Interviewer: The target is a LysR substrate-binding domain-containing protein from Enterobacteriaceae: MRALAEVEYLFDEEILPVCSGSLLAMSDQKLSVAELLTELPLLHQSTRITGWEEWFALSGVSSPLVNNGPRFDLLSMLIAAVRSNLGVALLPRFAIQHDLDSGDMVIPCDVPIRTGNRFIMTWQEEKSDSPHLQQFREWLLAKSVVPQEM

The starting nanobody, numbered sequentially along its chain, is: QVQLVESGGGSVQAGGSLRLSCAASGNTDIIYNMGWFRQGPGKEREGVASITRSGGSTYYTDSVKGRFTISQDNAKNTIYLQMNSLKPEDTAMYFCAGTEFNVPYNLNERLYQYWGRGTQVTVSS

Co-folded model of the target and the binder:
Amino acid sequence: MRALAEVEYLFDEEILPVCSGSLLAMSDQKLSVAELLTELPLLHQSTRITGWEEWFALSGVSSPLVNNGPRFDLLSMLIAAVRSNLGVALLPRFAIQHDLDSGDMVIPCDVPIRTGNRFIMTWQEEKSDSPHLQQFREWLLAKSVVPQEM
Amino acid sequence: QVQLVESGGGSVQAGGSLRLSCAASGNTDIIYNMGWFRQGPGKEREGVASITRSGGSTYYTDSVKGRFTISQDNAKNTIYLQMNSLKPEDTAMYFCAGTEFNVPYNLNERLYQYWGRGTQVTVSS
């Protein structure tokens, strides 16, 4: 057996409901967050095992329409659909941080779920002493540590 | 049920300062963002500033940047609006608002669910 790569853990993947500010603003604000999510169009990522059924089960929200709605093969297509006011999707925060910072996207219910995927960094073991690789690893690890909001 | 109560309004000459307070009571744990809105004579209500309760992120409408500061004291369930260098155009009824939604950079009033009754600010020339 030969160990050809080193592995370093970065963080676990989490996803949460995200929609455009415009779509949410058009909704009936007398509804609870739970009721809103059962009435908004749900967008799905067809390649992801963890989805809306798991989110509703873990969050304690019930929806008879949990499996209804458009399905998209690529995360980028799902994000584009959200930007176009098509509905609410389960998205990783890092993939849409710019849209959140601009206010174009919003989080109607800040209850994330873990998908079971992990983000890792790998490199060839013979390059572990490279100063450039060490600098990149340190930078990436610093960017992966985010103070948890309460 | 969430209740929001504003205080600190009043009359001041242009260039002066006021500090508004908004105390939240009831089921306040569900509130993610709080903010200040205002409605001047004959105008529609507009967003002024917002703050995220957990992270303290703030956002301001352009006309008040550099002059107004939103802050919070989570131990007292209270937010503040420090208003400096006041102008006659700042004359308005100021409302405290809250929402369950995470909307840190969006001042659309339709995204805010809970509202105070308002406090009057009058800035004379």

Designer: Every structure and change in binding here is predicted, not measured.

Interviewer: The first round is N108L, in the binder's CDR3 loop. The starting design has no reliable placement on the target, so Asn108 has no clear contacts. Does the variant retain less predicted affinity?

Designer: Yes, it retains less. It isn't reliably placed either, so contacts can't explain why. The starting design remains the parent, the best design so far.

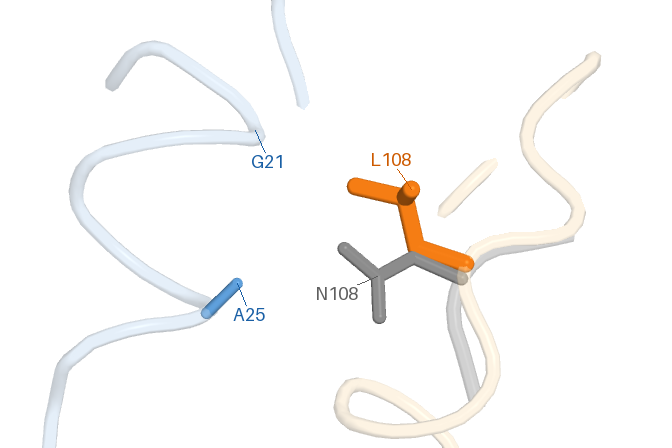
N108L near target Gly21 and Ala25, with the old side chain gray, the new one orange and target residues blue. Dashes in these pictures mark polar contacts in a single prediction; the text counts only contacts that most of the models share.

Interviewer: Consider P104G, also in CDR3, where Pro104 has no defined contacts. Does it raise, lower or preserve predicted binding?

Designer: It raises it, and this becomes the parent. The binder now takes a definite position, with Gly104 grazing target Leu100. Glycine probably allows a loop shape that rigid proline prevents.

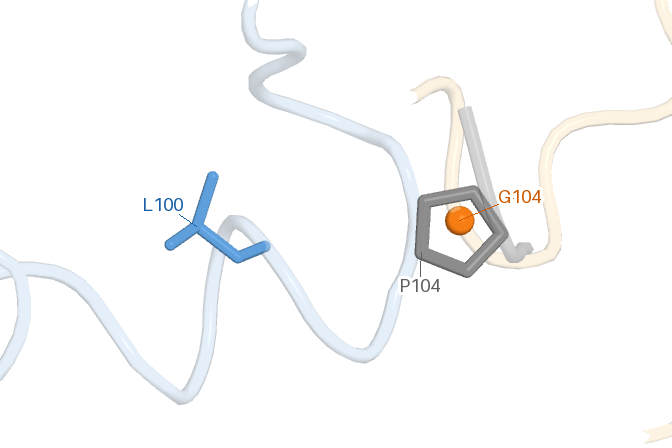
P104G beside target Leu100.

Interviewer: N108L comes up again on this parent, where Asn108 brushes target Ala25. Does it weaken modelled binding?

Designer: Yes, greatly, and the parent stays. The complex becomes uncertain. Leucine loses in both backgrounds, perhaps because the loop needs a small polar residue here; that faint contact explains little.

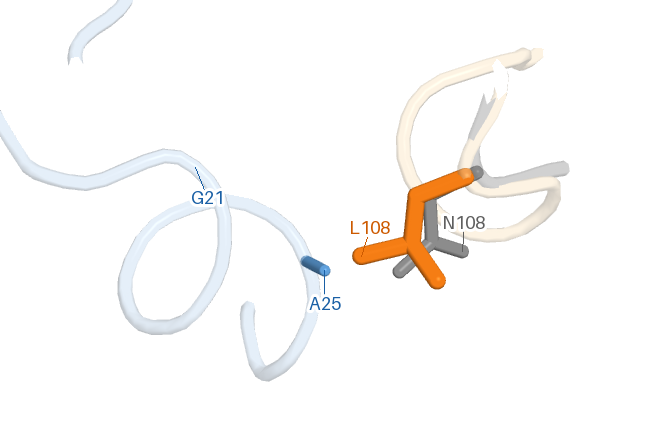
N108L on the Gly104 parent, near target Gly21 and Ala25.

Interviewer: In CDR3, Asn102 rests against target Ile107, pairs with it backbone to backbone, and hydrogen-bonds to target Asp110. With N102E, is predicted binding tightened or loosened?

Designer: Tightened, by the look of it, so it carries forward. Glu102 keeps the Ile107 contacts and forms a salt bridge with target Arg93, while binder Tyr105 gains a backbone hydrogen bond with target Asp101. These gains presumably outweigh the costs at target Asp110, which now faces a like charge and loses its contacts with binder Tyr32.

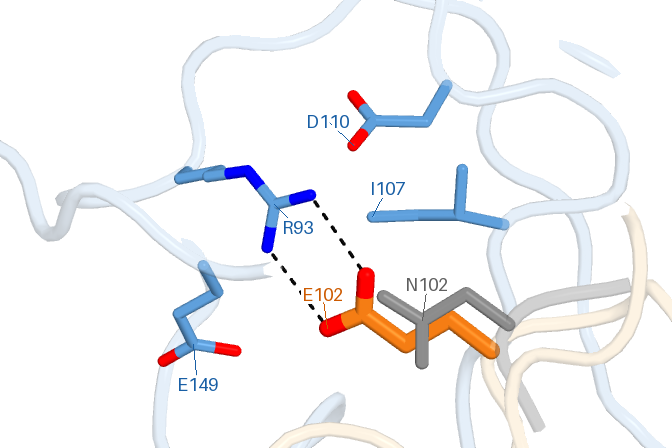
N102E with target Arg93, Ile107 and Asp110.

Interviewer: Leu111, further along CDR3, lies against Leu24 and Ala25 of a target helix. Is computed binding better after L111I, or not?

Designer: No, it's far worse, and the mutation is dropped. No dependable complex emerges. Isoleucine is similarly hydrophobic, but branches nearer the backbone, which may spoil the fit.

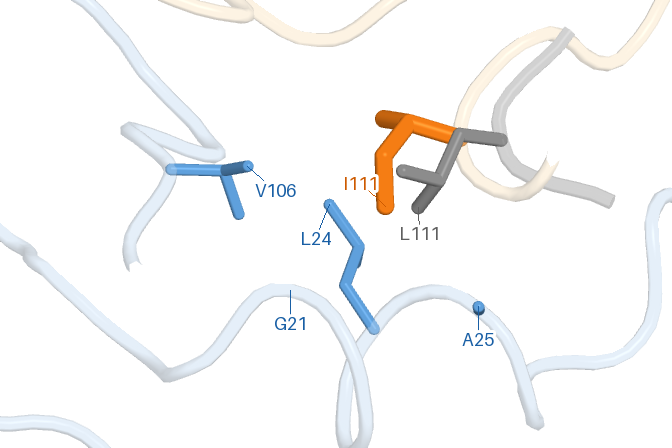
L111I near target Leu24, Ala25 and Val106.

Interviewer: The binder's Glu100, in CDR3, only skims target Val33. Claim: the E100R variant and the parent are predicted to bind about equally. True or false?

Designer: False; the variant is predicted to bind better and becomes the parent. Arg100 hydrogen-bonds to the backbone of target Gln29 and Leu31, and binder Gln113 gains a hydrogen bond to Gln29. Arginine likely suits this target loop because it can donate to backbone carbonyls, which glutamate cannot.

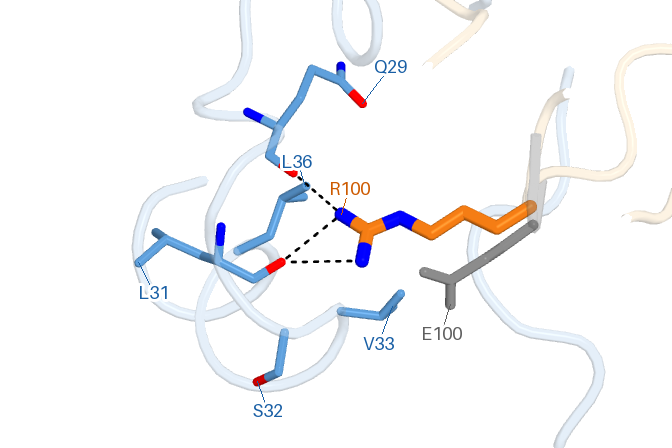
E100R with target Gln29, Leu31 and Val33.

Interviewer: Binder Gly104 lightly touches target Leu100, Asp101 and Gly103. Does the G104Y variant retain less predicted affinity than the parent?

Designer: Yes, much less, so glycine stays. Tyr104 packs against target Leu100, but binder Tyr105 loses its backbone bond with target Asp101. With proline also inferior, this position seems to need glycine's small size or flexibility.

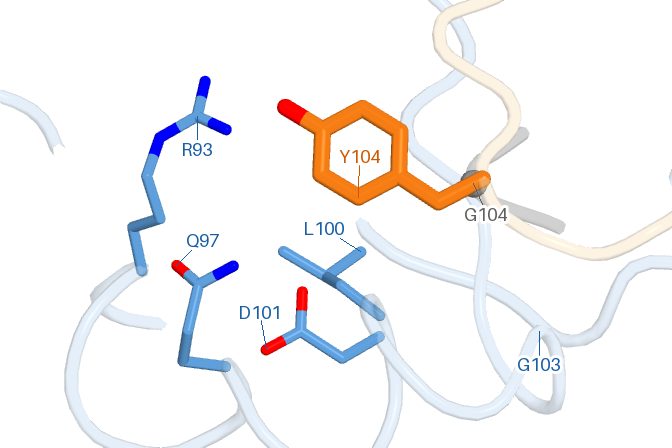
G104Y among target Leu100, Asp101 and Gly103.

Interviewer: Consider F101V in CDR3, where Phe101 nestles against target Leu24, Gln29 and Pro108. Does it raise, lower or preserve expected binding?

Designer: It lowers it sharply and is discarded. The binder has no convincing placement. Valine is probably too short to span the surface that the ring covers.

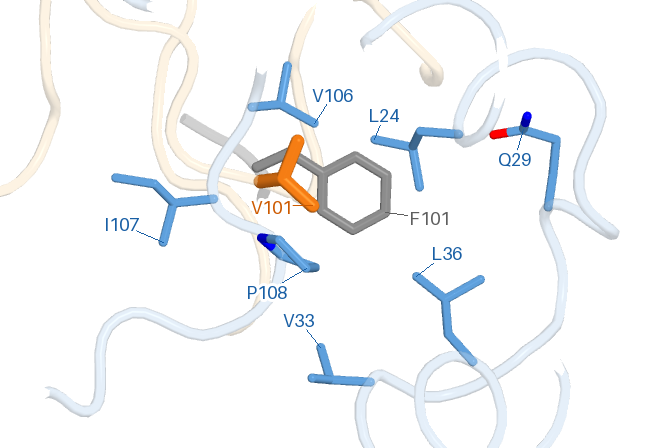
F101V with target Leu24, Gln29 and Pro108.

Interviewer: F101Y and Y105N come together in CDR3. Phe101 has those same contacts, and Tyr105 leans on target Asp101 and Ser102, bonding backbone to backbone with Asp101. Does the pair weaken predicted binding?

Designer: No, it strengthens it, and both are kept. Tyr101 preserves the ring's packing and adds a hydrogen bond to target Gln29. Asn105 stops packing against Asp101, but keeps the backbone pairing and Ser102 contact, and its side chain bonds to Asp101's backbone. Binder Arg100 also settles against target Val33. The added hydrogen bonds may help, though neither mutation can be credited alone.

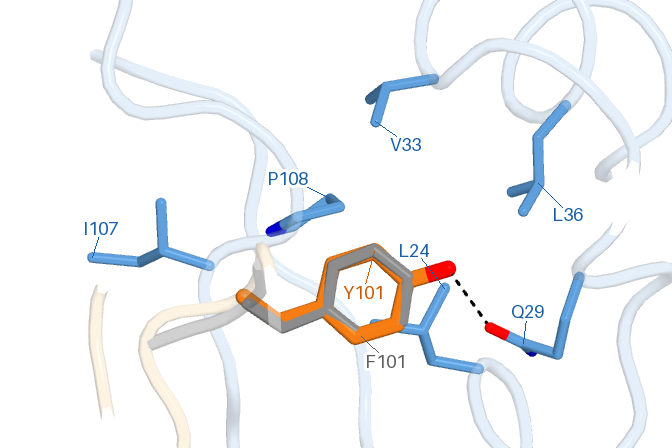
F101Y with target Leu24, Gln29 and Pro108.

Interviewer: Ser54 in CDR2 grazes target Met150, while binder Arg100 holds target Gln29, Leu31 and Val33. With S54D and R100P together, is modelled binding tightened or loosened?

Designer: Loosened, it appears, so neither stays. Asp54 has no lasting contact, and Pro100 only brushes target Pro108. Binder Arg110 gains hydrogen bonds to target Ala25 and Gln29. Losing Arg100's bonds is a plausible cause, but S54D may contribute.

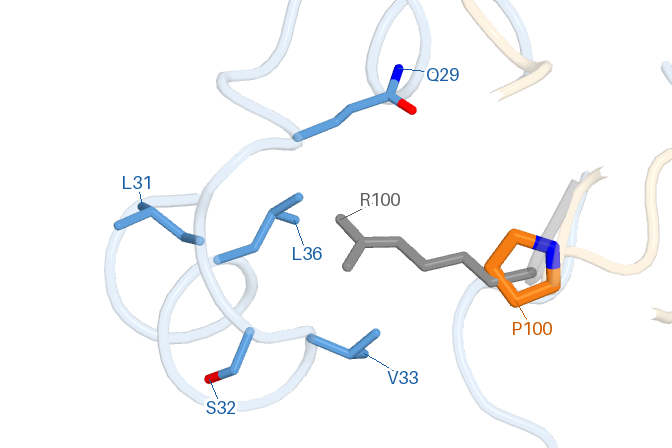
R100P near target Gln29, Leu31 and Val33.

Interviewer: Binder Tyr101 covers target Leu24, Gln29 and Pro108 and hydrogen-bonds to Gln29. Is predicted binding better after Y101A, or not?

Designer: No, it's much worse, and tyrosine stays. The binder's position becomes unclear, likely because a methyl group can replace neither the ring's packing nor its hydroxyl.

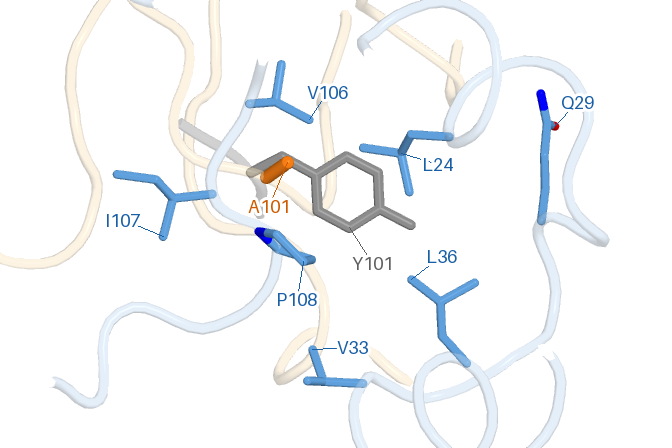
Y101A with target Leu24, Gln29 and Pro108.

Interviewer: E102R is paired with N105Y. Binder Glu102 engages target Arg93 and Ile107, close to Asp110, and binder Asn105 contacts target Asp101 and Ser102. Claim: variant and parent have about equal computed affinity. True or false?

Designer: False; the variant's is far lower, with no trustworthy complex, and the parent stands. Earlier parents tolerate Tyr105, so I suspect Arg102, which would replace a salt bridge with repulsion from target Arg93. This round doesn't separate the two, though.

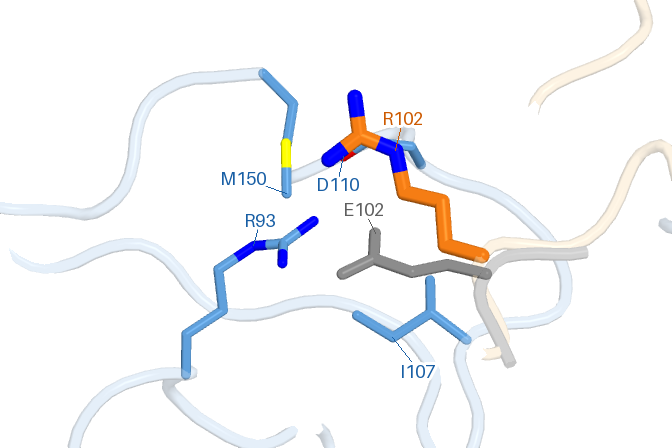
E102R, laid onto the parent's pose, with target Arg93, Ile107 and Asp110.

Interviewer: Y101L replaces the binder ring lying on target Leu24, Gln29 and Pro108. Does this variant retain less predicted affinity than the parent?

Designer: Yes, far less, so it is set aside. It has no settled binding position. Leucine fails as valine and alanine do, suggesting that this patch needs a broad aromatic ring and that hydrophobicity alone isn't enough.

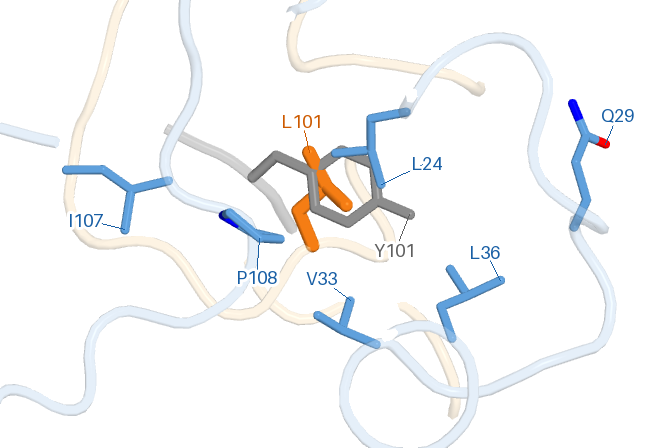
Y101L with target Leu24, Gln29 and Pro108.

Interviewer: Consider N105K. Binder Asn105 touches target Ser102 and bonds to target Asp101 through both backbone and side chain. Does the mutation raise, lower or preserve predicted binding?

Designer: It roughly preserves it, and the parent is unchanged. Lys105 loses the side-chain bond but keeps the backbone pairing and Ser102 contact, so those may matter more.

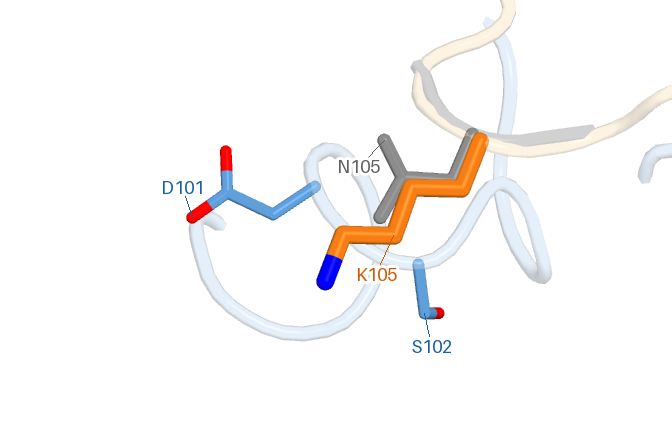
N105K beside target Asp101 and Ser102.

Interviewer: Arg110 in CDR3 rests on target Ala25. Does R110K weaken modelled binding?

Designer: No, it looks about the same, and arginine stays. Lys110 also rests on Ala25, so either long, positive side chain seems adequate.

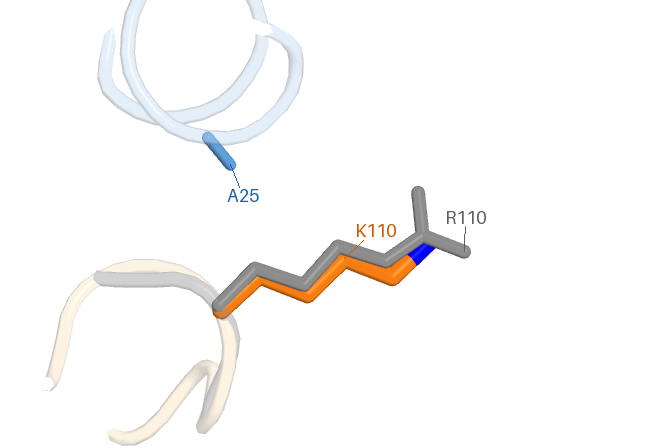
R110K beside target Ala25.

Interviewer: Which design is best overall?

Designer: The one carrying E100R, F101Y, N102E, P104G and Y105N. It has a confidently modelled interface and is predicted to bind far better than the start. Its sequence is: QVQLVESGGGSVQAGGSLRLSCAASGNTDIIYNMGWFRQGPGKEREGVASITRSGGSTYYTDSVKGRFTISQDNAKNTIYLQMNSLKPEDTAMYFCAGTRYEVGNNLNERLYQYWGRGTQVTVSS

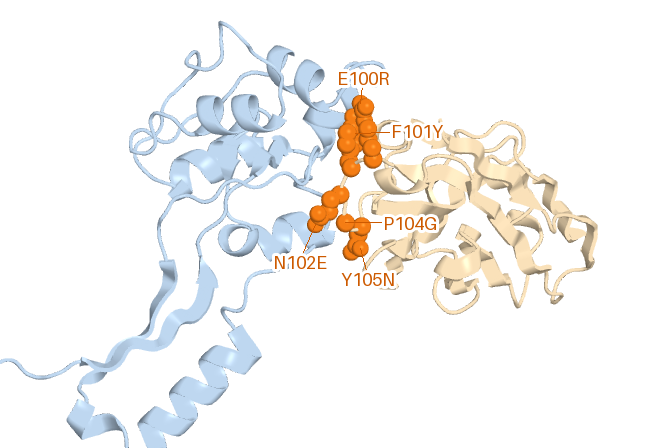
The whole final complex, with the target pale blue, the binder pale orange and side chains that differ from the start as orange spheres.

Interviewer: What does this target want from a binder?

Designer: The predictions favor an interface carried by CDR3. That means an aromatic ring at binder position 101 against target Leu24, Gln29 and Pro108; glutamate at 102 facing target Arg93; and arginine at 100 donating hydrogen bonds to the backbone of target Gln29 and Leu31. They also favor glycine at 104, probably for loop shape, and leucine at 111 against target Leu24 and Ala25. Binder positions 105 and 110 are more forgiving, each accepting lysine, which at 105 still pairs with the backbone of target Asp101.

The predictions argue against small or aliphatic residues at binder position 101, proline or tyrosine at 104, leucine at 108 and isoleucine at 111. Proline at 100 and a positive charge at 102 also look best avoided, though that evidence comes only from paired mutations.